# Designing a minibinder against an EthD family reductase

The target is a bacterial EthD family reductase, or possibly one domain of it. The site combines a strand near the end of the chain, the helix before that strand, and a neighbouring loop.

Target sequence: MTNDEGRTNSTFVIRPLSFVKTQMLKVISLLKRRDDMSREEFYNWAMEHGERGKNIPTLKQYRINVARLDEPEAAFDAISEMWFDDVAAFDAGFATEVGKAAREDAMAHCSQRVHVRVEENILK

Starting binder, 87 residues: MLTREEARQMLKDIFENNRAQQEQLRGLGSPAWPEPSFKSAKQFDVYMQLAEFAEENGYDFDITKISDEEYYKIMEEFLDYLEEQQQ

All structures and binding effects described here are inferred by computation, not observed in experiments.

In the starting model, the binder loop from Trp33 to Lys39 makes backbone hydrogen bonds along the target stretch Cys110 to His115 and reaches target Asp35. The binder's first helix contributes Gln21 and Leu25, and its second contributes Ala41 and Phe44. Each design below modifies the working design, meaning the best so far, and is compared with it. Substitutions always refer to the binder.

## E35L + K39P

What E35L + K39P is predicted to do to binding is reduce it. Binder Glu35 forms salt bridges with target Arg103 and Arg113. Leucine keeps the backbone bond to Arg113 and the packing on Arg113 and His115, but cannot pair charges.

Binder Pro39 keeps the backbone bond to target Asp35 but loses the lysine's packing there. Binder Ser37 gains contact with target Arg113, while binder Ala41 loses its bond to target Asp36. Either substitution could be responsible, and neither is kept.

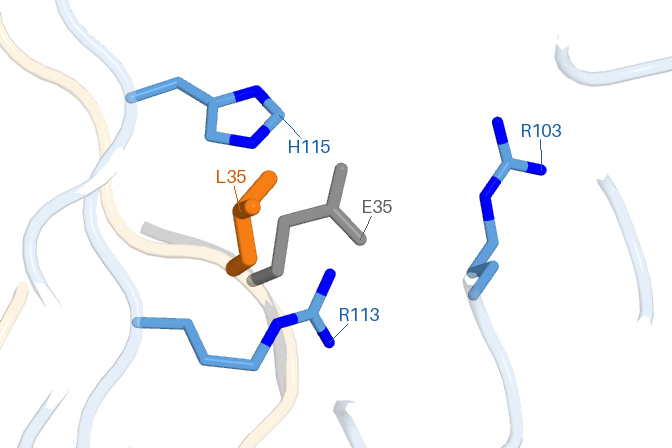
E35L beside target Arg103, Arg113 and His115, with the old side chain gray, the new one orange and target residues blue. Only one of the repeated predictions is pictured each time, with dashes for its possible hydrogen bonds; the text counts only contacts that most of the models share.

## A32E + P36I

The likely effect of A32E + P36I is that modelled binding gets weaker. In the binder loop, Ala32 only grazes target Val114, His115 and Val116, while the backbone of Pro36 bonds to target Arg113. The variant cannot be placed reliably, so its contacts offer no explanation. The pair is dropped.

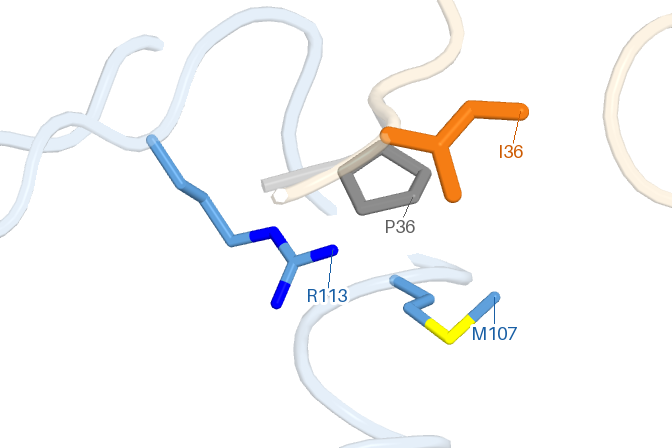
P36I with target Met107 and Arg113.

## A32L + P36E

It seems from the prediction that A32L + P36E binds less strongly than the working design. The same loop positions now carry a larger hydrophobic group and an acid, and again the pose is uncertain. Both pairs remove a proline that may shape the loop, but neither separates that from the change at binder Ala32. This pair is also dropped.

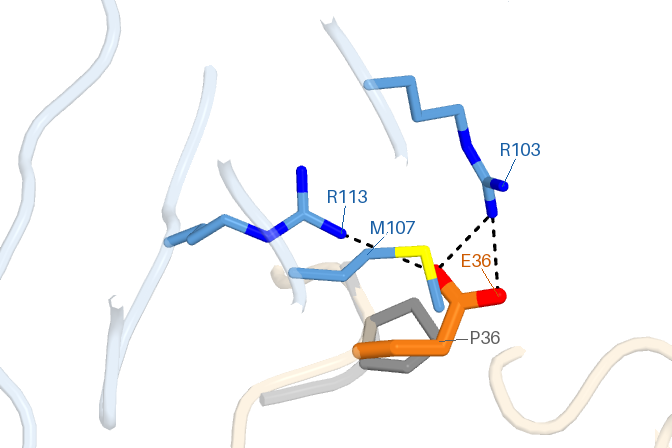
P36E with target Arg103, Met107 and Arg113.

## A32S + F38E

What A32S + F38E does to predicted binding is reduce it sharply. Binder Phe38 rests its ring on target Met107 and makes a backbone bond to target Cys110. Glutamate would put a charge against that nonpolar methionine, a plausible cause. However, no dependable pose emerges and the serine may contribute. Neither is retained.

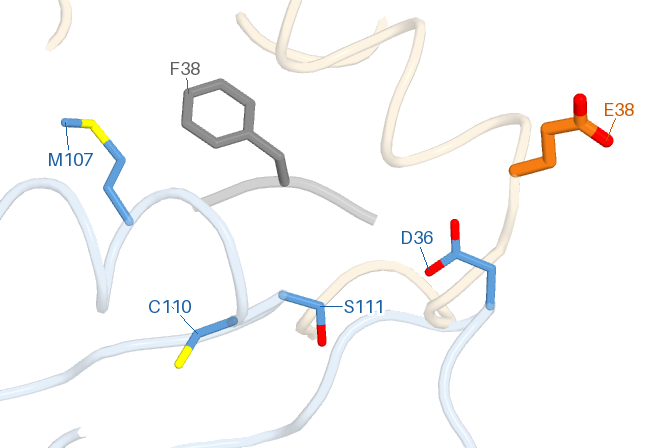
F38E, with the variant laid onto the earlier design's pose, near target Asp36, Met107, Cys110 and Ser111.

## E35N

The likely effect of E35N is weaker computed binding. Asparagine is shorter than glutamate and neutral, so it cannot form this loop position's salt bridges to target Arg103 and Arg113. With the pose unresolved, we cannot tell whether charge or loop geometry matters more. The binder keeps Glu35.

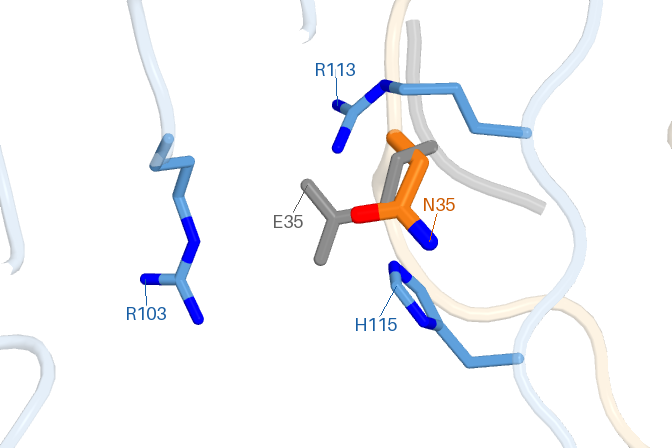
E35N with target Arg103, Arg113 and His115.

## A41K

The A41K variant appears, in the model, to bind more strongly than the working design. This residue in the binder's second helix bonds through its backbone to target Asp36, both before and after, so the contacts do not explain the gain. A positive side chain may suit the nearby acidic target residues Asp35 and Asp36, although no salt bridge appears. A41K joins the working design.

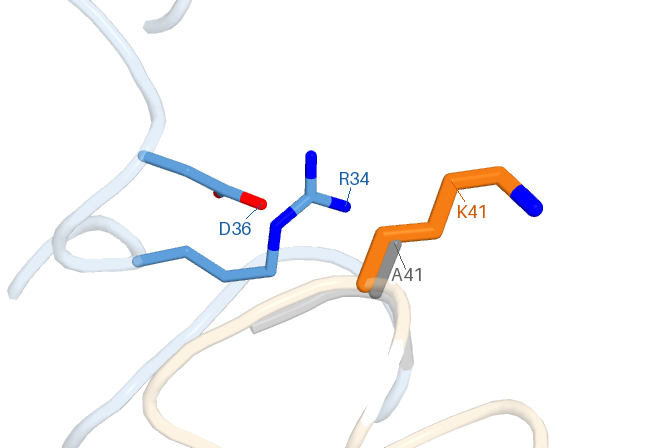
A41K with target Arg34 and Asp36.

## E35I

What E35I is expected to do to binding is reduce it greatly. In the working design, binder Glu35 pairs with target Arg103, bonds to the backbone of target Arg113, and lies against Arg113 and His115. Isoleucine removes the charge and branches close to the backbone, which may crowd the loop. No reliable pose is available to check this, and the substitution is discarded.

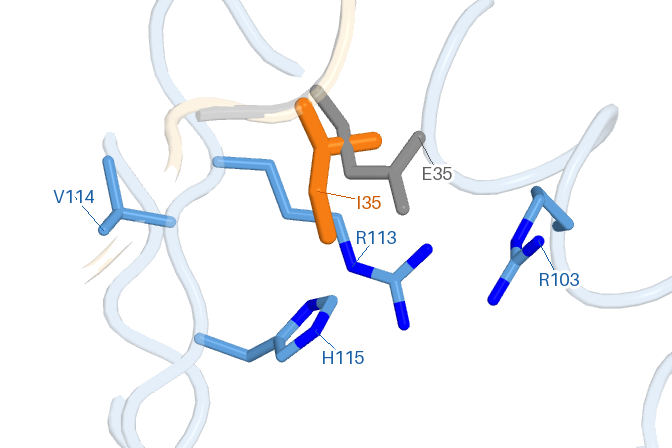
E35I with target Arg103, Arg113, Val114 and His115.

## L25E

The likely effect of L25E is that predicted binding gets weaker. Leu25, in the binder's first helix, lies against target Val114. Glutamate still touches that valine, but the interface shifts around it.

Binder Gln21 moves its hydrogen bond from the backbone of target Ser111 to that of Arg113. Binder Gln24 gains a bond to target Gln112, and binder Leu28 reaches target Val114. Meanwhile, binder Trp33 and Glu35 lose their backbone bonds to target His115 and Arg113. A charge beside the valine may disturb the strand pairing, at a cost the new contacts do not repay. Leu25 stays.

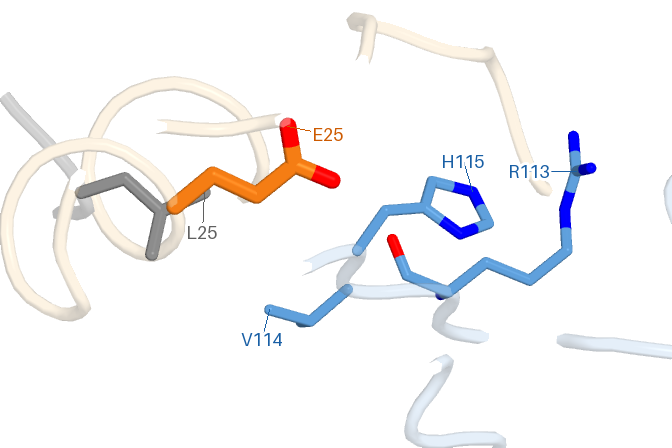
L25E with target Arg113, Val114 and His115.

## K39N

It seems that K39N, as modelled, binds less strongly than the working design. Asparagine preserves this loop residue's backbone bond and packing with target Asp35. Elsewhere, binder Gln21 loses its bond to target Ser111, and binder Pro36 loses the contact it has with target Met107 in the working design. Lysine's charge may help near the aspartate, which would also fit the K39P pair. Lys39 is kept.

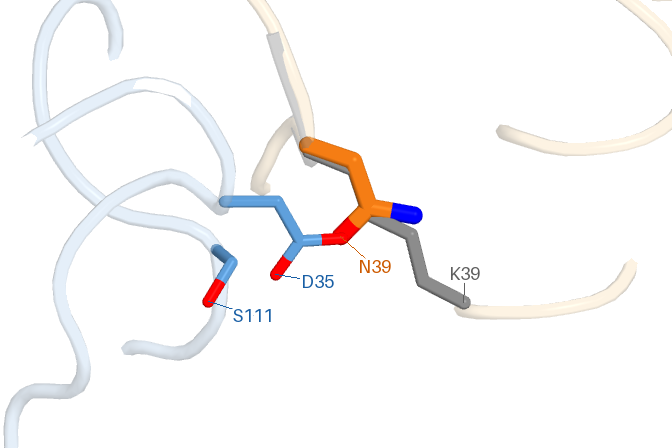
K39N with target Asp35 and Ser111.

## F38Y

What F38Y does to computed binding is weaken it markedly. Binder Phe38 sits on target Met107, with backbone bonds here to target Cys110 and Ser111. Tyrosine adds only a hydroxyl, yet the complex no longer has a trustworthy pose. Together with the F38E pair, this suggests a snug site that tolerates polar groups poorly. Phe38 remains.

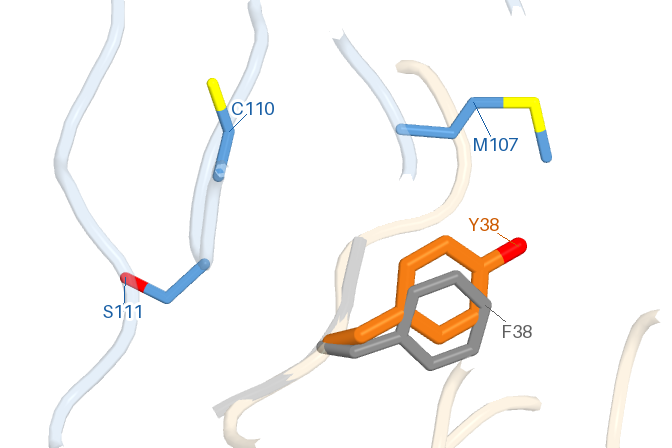
F38Y with target Met107, Cys110 and Ser111.

## L25I

The likely effect of L25I is that modelled binding gets neither stronger nor weaker. Isoleucine meets target Val114 just as leucine does. Set beside L25E, this suggests that nonpolar character matters more than exact shape at this helix position. The working design keeps leucine.

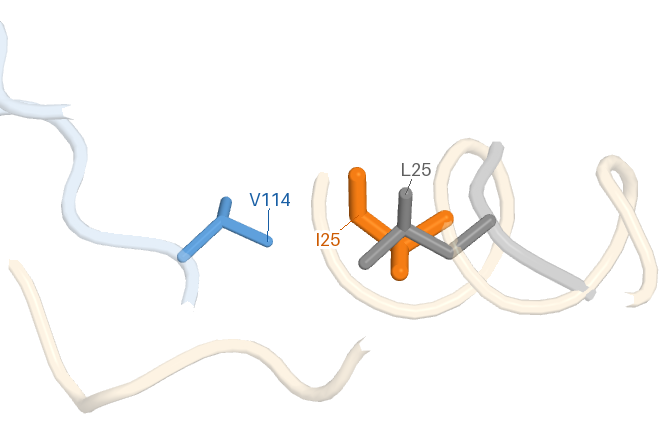
L25I with target Val114.

## E35G + P36L

The E35G + P36L variant is predicted to bind more strongly than the working design. Binder Gly35 gives up the salt bridge to target Arg103 and the packing on Arg113 and His115, but holds the backbone bond to Arg113. Binder Leu36 keeps the proline's contact with target Met107 and adds a backbone hydrogen bond to Arg113. Binder Gln21 and Leu25 lose their contacts with target Ser111 and Val114, respectively.

The salt bridge is therefore dispensable in this setting, as is the proline. Glycine may allow a loop shape that leucine, asparagine and isoleucine do not, letting Leu36 settle against the methionine. Neither substitution is tested alone, so the credit belongs to the pair. Both are carried forward.

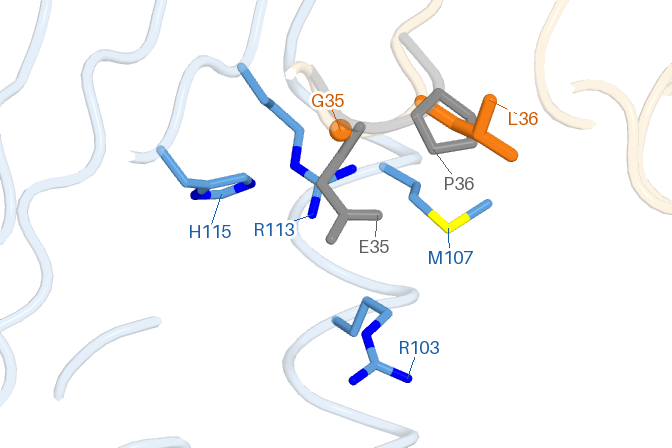
E35G + P36L with target Arg103, Met107, Arg113 and His115.

## P34A + S40T

What P34A + S40T is predicted to do to binding is improve it. Both loop positions are peripheral. Binder Pro34 brushes target Arg113, Val114 and His115, whereas alanine brushes only Arg113. Binder Thr40, like the serine, makes only faint contact with target Arg34 and Asp36. These contacts do not account for the gain, which may come from loop conformation. Both substitutions enter the working design.

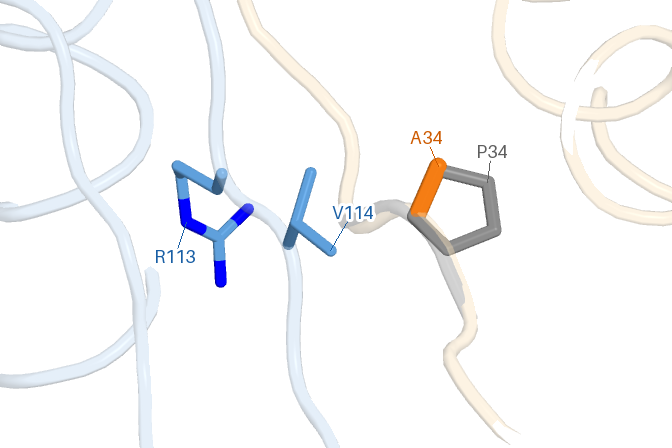
P34A with target Arg113 and Val114.

## N17H

The likely effect of N17H is stronger predicted binding. Asn17, in the binder's first helix, has no consistent contact with the target. Histidine makes a hydrogen bond to the backbone of target Ser111. Its slightly longer reach probably helps tie the helix to the target strand. N17H is kept.

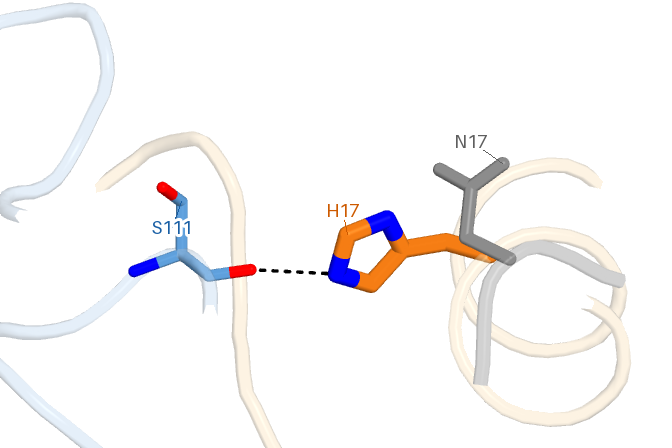
N17H with target Ser111.

## Q21L + F44I

It seems from the model that Q21L + F44I binds far less strongly than the working design. Binder Gln21, which in the working design again bonds to the backbone of target Ser111, becomes a leucine that can only pack on target Gln112. Binder Phe44 covers target Met107 and Ala108, while the smaller isoleucine reaches only Ala108.

Binder Leu25 regains target Val114, but binder Lys41 loses its packing on target Arg34, and binder Met48 loses target Glu104. The second helix may sit less closely, though the damage cannot be assigned to one substitution. Both are dropped.

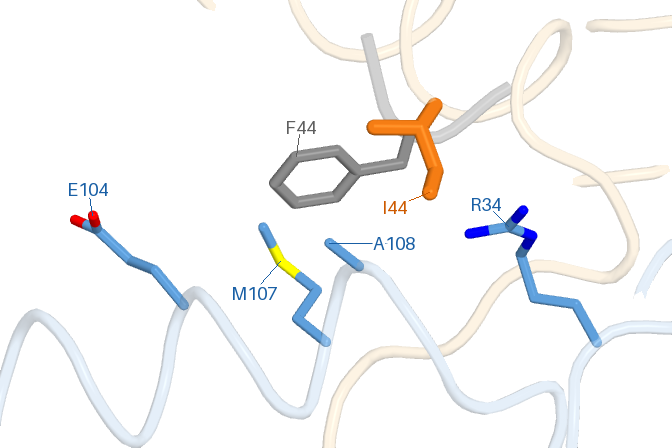
F44I with target Arg34, Glu104, Met107 and Ala108.

## F44N

What F44N does to expected binding is reduce it. Like isoleucine, asparagine retains target Ala108 but loses Met107, and binder Leu25 again picks up target Val114. This single substitution isolates the value of binder Phe44, whose broad nonpolar ring probably serves to span both residues of the target helix. The phenylalanine stays.

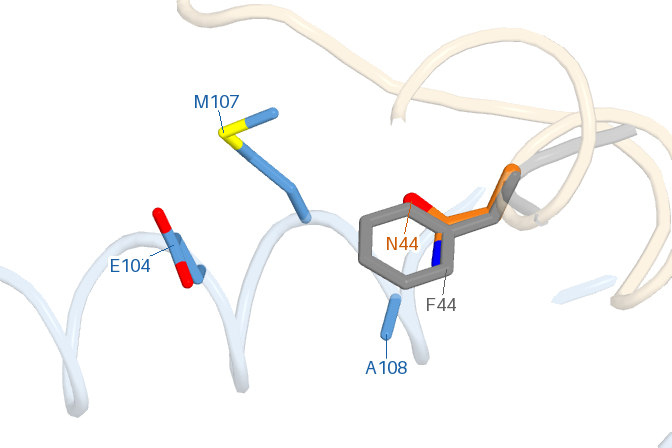
F44N with target Glu104, Met107 and Ala108.

## The final design

The best design overall carries N17H + P34A + E35G + P36L + S40T + A41K. It is predicted to bind far better than the starting binder, and its interface is modelled with confidence.

Final sequence: MLTREEARQMLKDIFEHNRAQQEQLRGLGSPAWAGLSFKTKKQFDVYMQLAEFAEENGYDFDITKISDEEYYKIMEEFLDYLEEQQQ

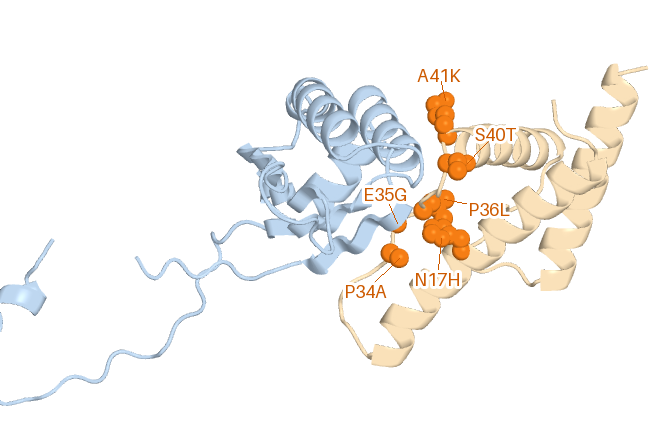
The whole final complex, with the target pale blue, the binder pale orange and side chains that differ from the start as orange spheres.

## What this target wants from a binder

The predictions favor a loop that pairs with the target's backbone. Binder Trp33 bonds to target His115, Gly35 to target Arg113, and Phe38 to target Cys110. Binder Trp33 also lies across target His115, Val116 and Arg117, although no substitution tests it. Within the loop, Gly35 with Leu36 and Ala34 with Thr40 are favored as pairs.

Around target Met107, the models favor large nonpolar side chains: binder Leu36, Phe38 and Phe44. At the backbone of target Ser111, they place hydrogen-bonding side chains from binder His17, Gln21 and Ser37. Near target Asp35 and Asp36, they prefer lysine at binder positions 39 and 41.

The predictions argue against polar groups at binder position 38, smaller residues at 44, an acid at 25, and asparagine or isoleucine at 35. Leucine at 21 or 35, proline at 39, isoleucine or glutamate at 36, and replacements for Ala32 fare poorly too, but only in pairs, so their individual effects remain uncertain.